# Mutational analysis of a minibinder against a putative antidote protein from Acuticoccus

The target is a putative addiction module antidote protein from Acuticoccus. Its binding site combines a loop-rich stretch near the N-terminus with helices bearing aromatic and charged side chains, most of the latter acidic. All structures and binding outcomes described here come from computational prediction, and none is measured.

Target sequence: MTNKIDVSTLPEFDEADYLDSAEARAAYLSDAMQDGDPAEFRRALSQVARSLGMGEIAAEANVGRTSLYKSLGEQGDPKFSTVLRVMAAMGLGLSARPLDPAEMDPRQT

Starting binder sequence: MSIAEMVKDIAEEAEELVNVMEELVREGKASEEAYEIMKKDLATMKAISEILANGDPKHPEKLLKIASRAQKVHRIYIKALLQ

The 83-residue minibinder meets the target with its second and third helices. Binder I48, I51 and L63 cover a patch formed by target I5, V7 and L10. Binder I37, M38, D41, V73, H74 and Y77 surround target Y18, while binder R69 and I76 reach helical residues further along the target. Each design mutates the parent, meaning the best binder so far, and is judged against it.

## I51→R + A67→V + R69→A + V73→A

The first design, I51→R + A67→V + R69→A + V73→A, is computed to be strongly unfavorable. No reliable complex emerges, so any explanation rests on the parent. There, binder I51 touches target I5 and L10, R69 pairs with target E40, and V73 sits among target F13, E15, Y18 and Y28. Charging one hydrophobic position and shortening the other contacting side chains could each contribute.

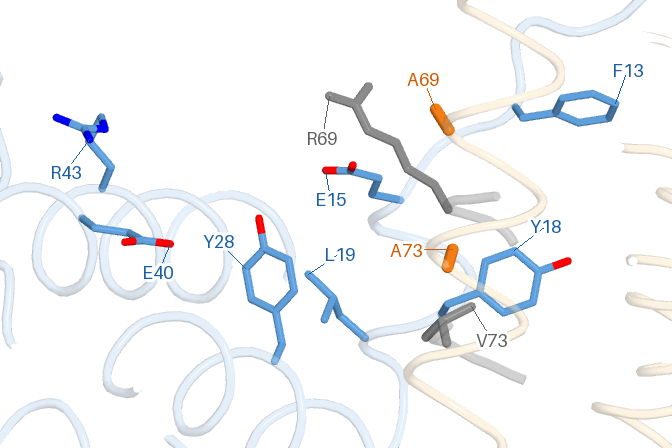
V73→A and R69→A near target F13, Y18, Y28 and E40, with old side chains gray, new ones orange and target residues blue. Each close-up shows one of several predicted models, with close polar atoms joined by dashes; the discussion ignores those that don't recur across predictions.

## I37→V + R69→K + A70→E + K72→L

I37→V + R69→K + A70→E + K72→L is also computed to be highly unfavorable, and the binder cannot be placed with confidence. In the parent, the small A70 lies against target F13. A larger, charged glutamate plausibly fits poorly beside that ring, although its effect is not isolated.

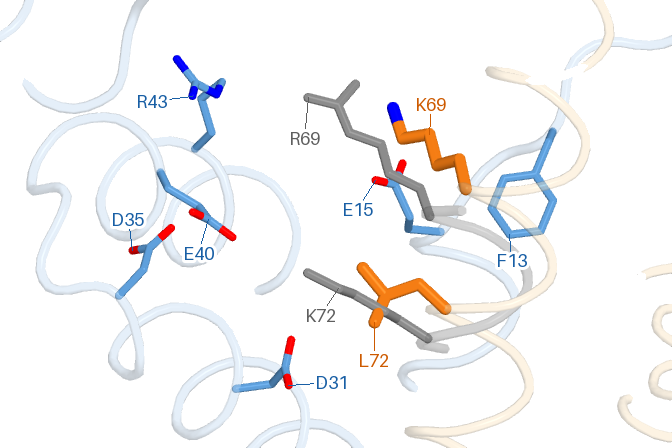
R69→K and K72→L with target D31, D35, E40 and R43.

## T44→I + K72→R + H74→V + Y77→F

The computed effect of T44→I + K72→R + H74→V + Y77→F is unfavorable. In the parent, H74 hydrogen-bonds to target Y18 and Y77 to target D20. Neither valine nor phenylalanine can make those side-chain bonds, a possible cause that the uncertain placement of this design leaves unconfirmed.

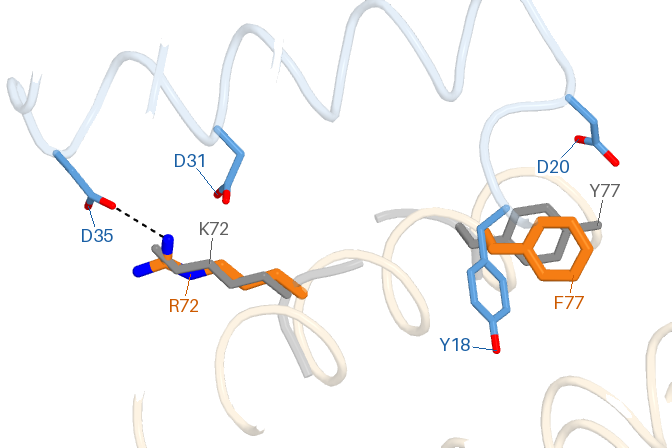
K72→R and Y77→F with target Y18, D20, D31 and D35.

## D41→M

On its own, D41→M is computed to be strongly unfavorable. This aspartate on binder helix 2 rests against target F13 and Y18 and hydrogen-bonds to the latter. Methionine yields no dependable binding geometry, suggesting that the position needs a short polar partner for the tyrosine despite its aromatic surroundings.

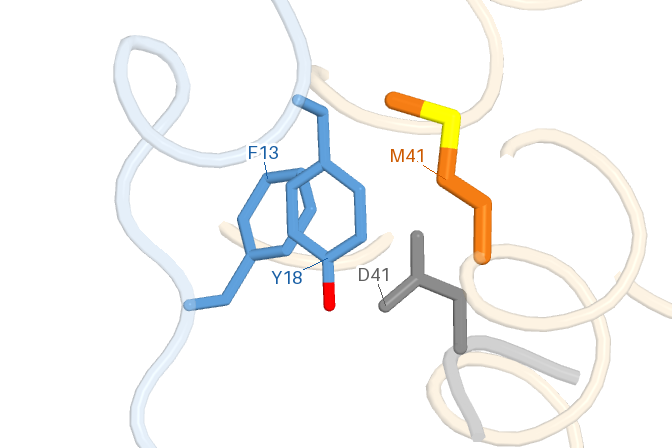
D41→M beside target F13 and Y18.

## L63→I

L63→I is computed to be strongly favorable and becomes the parent. Either side chain on binder helix 3 contacts target V7, but the neighboring helix gains packing: binder T44 and M45 meet target F13, and binder A47 meets target L10. Binder V73 meanwhile leaves target F13. Isoleucine branches closer to the backbone, which may adjust how the helices sit on the target.

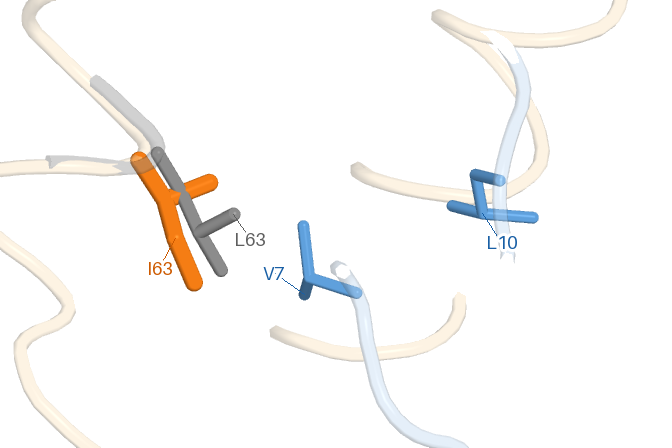
L63→I beside target V7 and L10.

## V73→I

Enlarging a helix 3 side chain through V73→I is computed to be neutral, so the parent keeps valine. Both residues contact target E15, Y18 and Y28. The pocket apparently accepts an extra carbon without rewarding it.

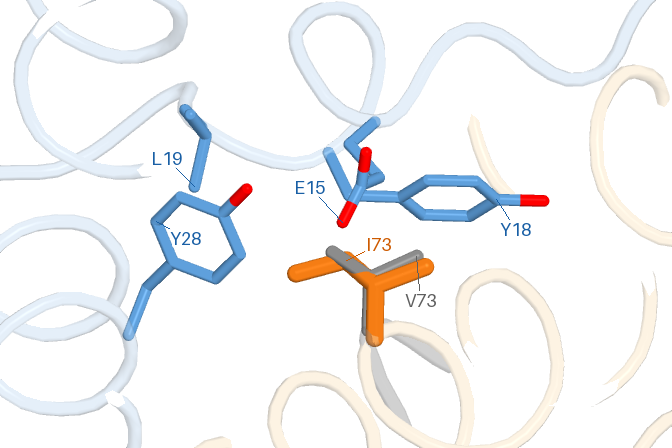
V73→I among target E15, Y18, L19 and Y28.

## I37→R

I37→R makes essentially no computed difference and is not retained. Arginine preserves the packing of binder helix 2 against target D17 and Y18 and adds a salt bridge to D17. The cost of taking both charges away from water may offset that attraction.

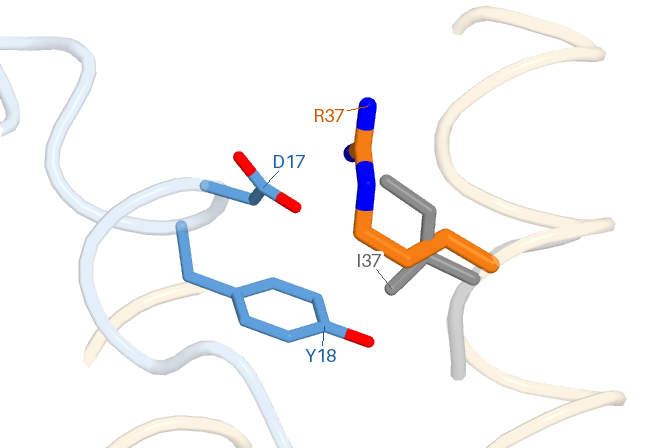
I37→R beside target D17 and Y18.

## G55→T

The mutation G55→T is computed to be unfavorable. Glycine in this binder loop has no persistent target partner, whereas threonine touches target N3. The added contact does not explain the result; the loop may need a backbone conformation that glycine adopts more easily.

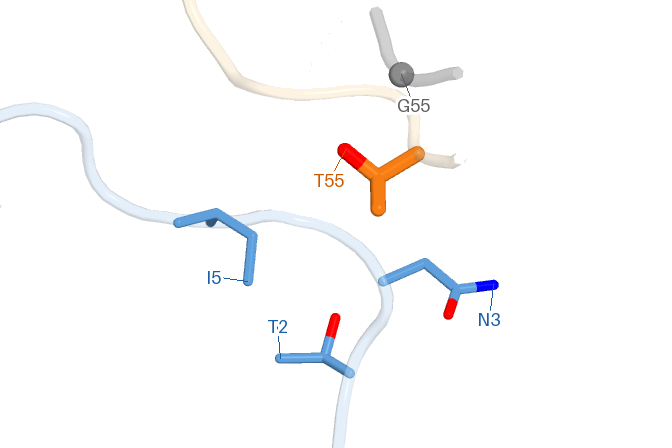
G55→T near target T2, N3 and I5.

## E23→D + A47→T + I63→L + V73→A

Together, E23→D + A47→T + I63→L + V73→A are computed to be unfavorable. Binder position 23 stays off the interface, while positions 47 and 63 still meet target L10 and V7, respectively. Binder A73 trades target E15 and Y28 for F13, and the backbone hydrogen bond between binder M38 and target Y18 disappears. Binder T44 and M45 also leave target F13. The smaller residue at 73 and the return to leucine may both matter, outweighing a new salt bridge from binder R75 to target D31.

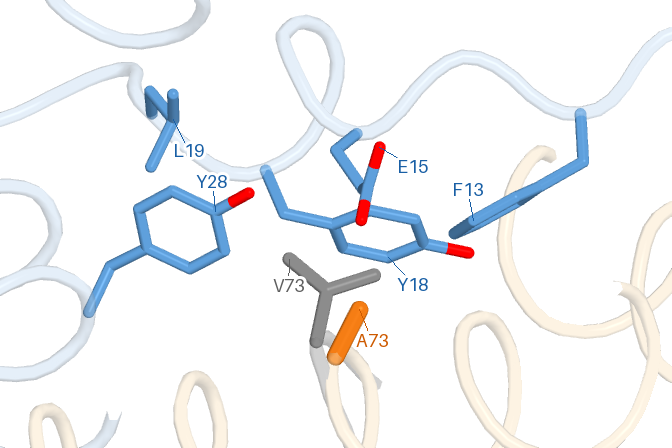
V73→A among target F13, E15, Y18 and Y28.

## R69→P

For R69→P, the computed outcome is unfavorable. The binder's arginine forms a salt bridge with target E40 and lies along the like-charged target R43, whereas proline holds no lasting contact. Proline may also distort helix 3, and helix 2 loses packing against target F13 and L10, so the lost charge need not be the whole cause.

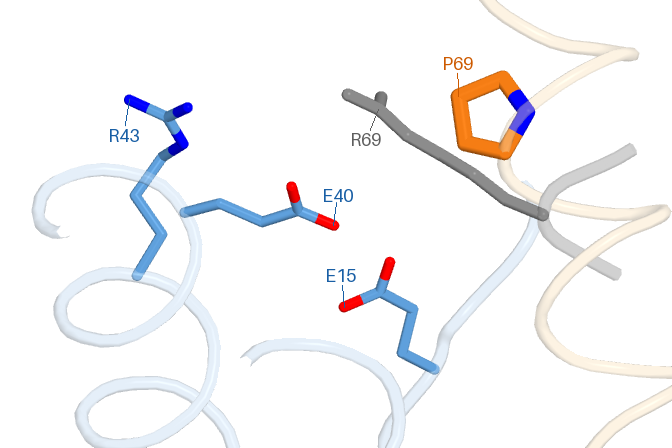
R69→P near target E15, E40 and R43.

## I37→E

I37→E is computed to be neutral, leaving the parent unchanged. Glutamate stays against target D17 despite their shared charge, and a backbone hydrogen bond replaces the packing with target Y18. Since isoleucine, arginine and glutamate fare alike, binder position 37 appears largely indifferent to charge.

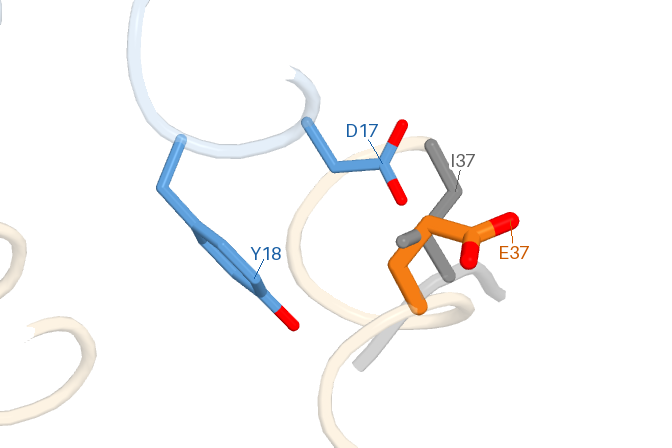
I37→E beside target D17 and Y18.

## P57→E

P57→E is computed to be favorable and is carried forward. Proline in this binder loop makes no consistent target contact, but glutamate reaches target V7. Binder T44 and I48 shift from target F13 to L10, and binder R69 gains contact with target E15. The benefit may come from glutamate's aliphatic stem meeting the valine, or from a loop freed of proline's constraint.

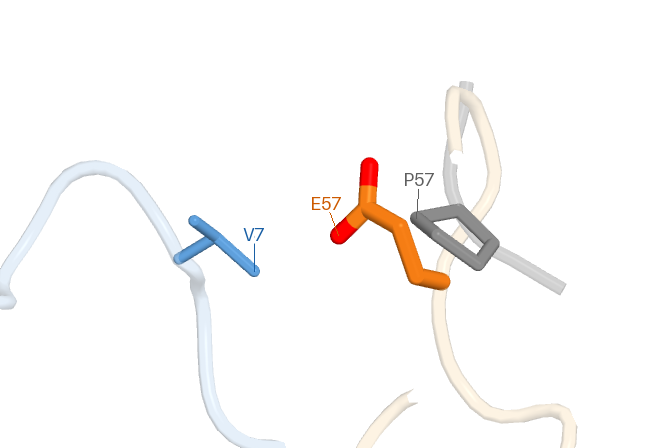
P57→E beside target V7.

## I37→R + M38→E + R69→Y + H74→E

Against the new parent, I37→R + M38→E + R69→Y + H74→E is computed to be unfavorable. Binder E38 and E74 still touch target Y18, but the hydrogen bonds to it from these positions are gone. Binder Y69 gives up salt bridges to target E15 and E40 while bonding to target Y28. New salt bridges, from binder R37 to target D20 and binder K72 to target E40, apparently do not compensate for these losses and for carboxylates added near an acidic surface.

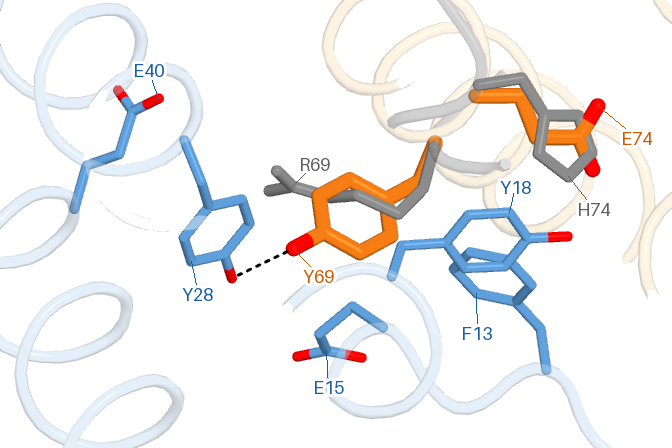
R69→Y and H74→E with target F13, E15, Y18, Y28 and E40.

## I37→A + I51→R + D56→F + I76→N

A strongly unfavorable result is computed for I37→A + I51→R + D56→F + I76→N. Binder R51 keeps target I5 but loses V7, as does binder I63 with that valine, while binder F56 settles against target N3. Binder N76 still meets target A27 and D31, now with a polar amide. Poorer hydrophobic packing at positions 51 and 76 is a reasonable inference, but their shares cannot be separated.

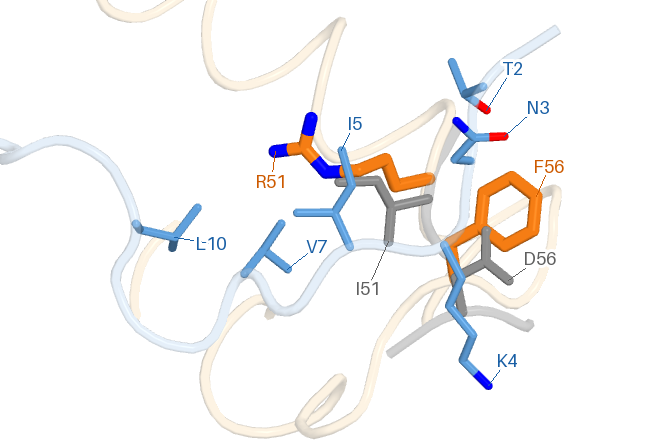
I51→R and D56→F near target N3, I5, V7 and L10.

## V73→D

V73→D is computed to be unfavorable. In this parent, valine contacts target F13, E15 and Y18. Aspartate retains only E15, placing one negative charge beside another. Repulsion and lost aromatic packing probably explain why this binder position accepts isoleucine more readily than aspartate.

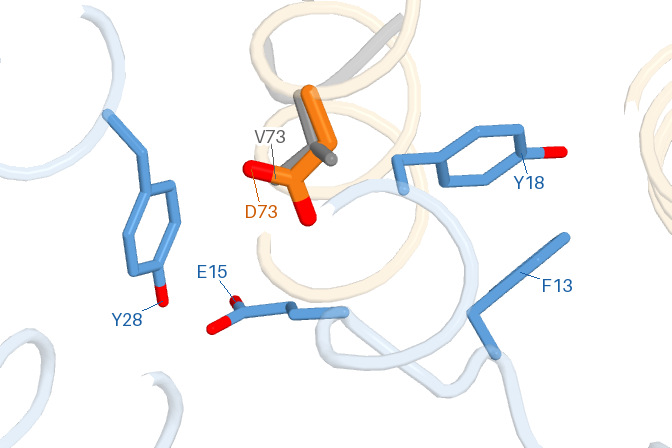
V73→D among target F13, E15, Y18 and Y28.

## E50→D + I63→L + I66→N + A80→L

The design E50→D + I63→L + I66→N + A80→L is computed to be favorable and becomes the parent. Binder L80 lies against target E23 and A24, which alanine only grazes, and binder N66 engages target F13 more consistently than isoleucine does. Binder T44, M45 and I48 return to that ring, while D50 remains off the interface. The extended packing may account for the gain, though no mutation is isolated. Binder L63 still meets target V7, so isoleucine is dispensable in this combination.

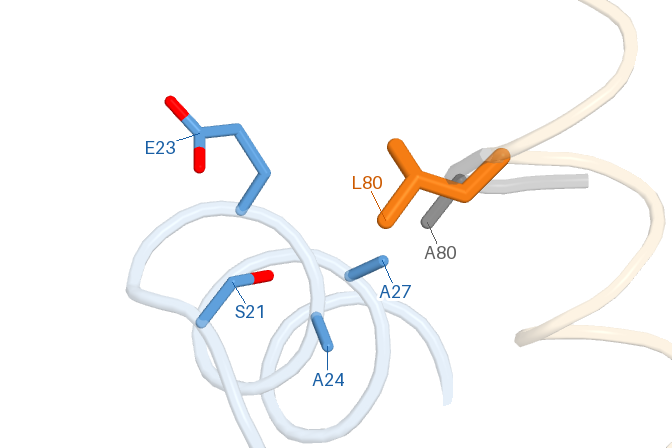
A80→L near target S21, E23, A24 and A27.

## R69→A + V73→A + I76→D + Y77→F

R69→A + V73→A + I76→D + Y77→F is computed to be highly unfavorable, with no trustworthy arrangement of the complex. These helix 3 mutations remove the groups that bond to target E40 and D20 and shorten a side chain facing target Y18 and Y28. Aspartate also replaces an isoleucine next to target D31, where repulsion would be expected.

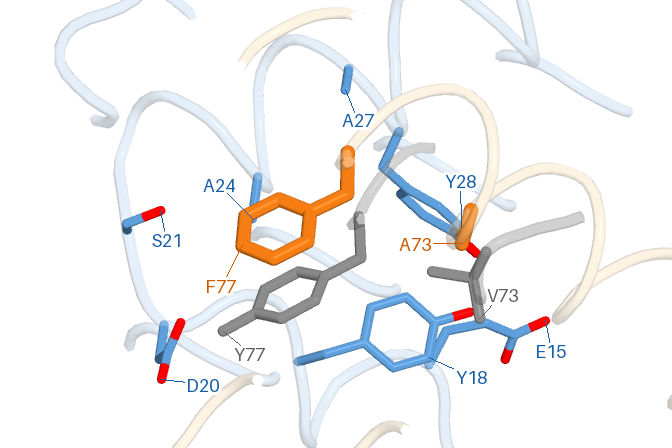
Y77→F and V73→A with target E15, Y18, D20 and Y28.

## D41→N + V73→A + H74→N + L80→A

The computed effect of D41→N + V73→A + H74→N + L80→A is strongly unfavorable. Binder N74 preserves a hydrogen bond to target Y18, but those from binder positions 41 and 38 vanish. Binder A73 loses target E15 and Y28, and A80 no longer reaches the target. The result agrees with a need for aspartate at 41, although reduced packing could contribute as much.

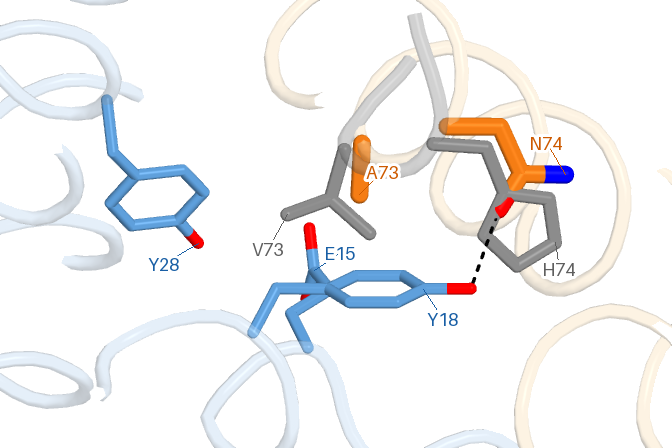
V73→A and H74→N beside target E15, Y18 and Y28.

## The resulting binder

The best design carries E50→D + P57→E + I66→N + A80→L relative to the start, with position 63 back at leucine. It is computed to be far more favorable than the starting binder, and its interface is predicted with confidence.

Final binder sequence: MSIAEMVKDIAEEAEELVNVMEELVREGKASEEAYEIMKKDLATMKAISDILANGDEKHPEKLLKNASRAQKVHRIYIKLLLQ

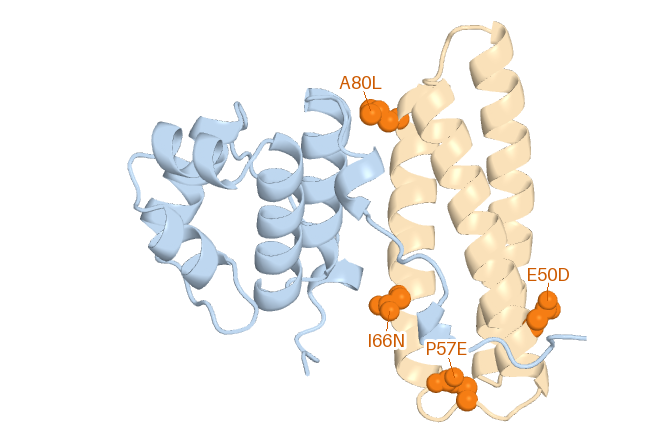
The final complex, with the target pale blue, the binder pale orange and side chains differing from the start as orange spheres.

## What the predictions favor

The predictions favor a binder that surrounds target Y18 and F13 with both polar and nonpolar groups. The clearest preferences are aspartate at binder position 41, hydrogen-bonded to target Y18, and valine or isoleucine at binder position 73. The best design also keeps H74 bonded to target Y18, Y77 to target D20 and R69 to target E40, with a small A70 and a hydrophobic I76, although support for these comes mostly from combined mutations.

Toward the edges, the predictions favor aliphatic residues at binder positions 51 and 63 and glutamate at 57, all against target V7. The choice between isoleucine and leucine at 63 may depend on context. Binder N66 against target F13 and L80 against target E23 and A24 belong to a favorable combination, while binder position 37 tolerates either charge.

The single mutations to avoid in the binder are methionine at 41, threonine at 55, proline at 69 and aspartate at 73. Less certainly, the predictions also disfavor alanine at 73, arginine at 51 and acidic residues at 70, 74 or 76, where helix 3 faces the target's aromatic rings and carboxylates.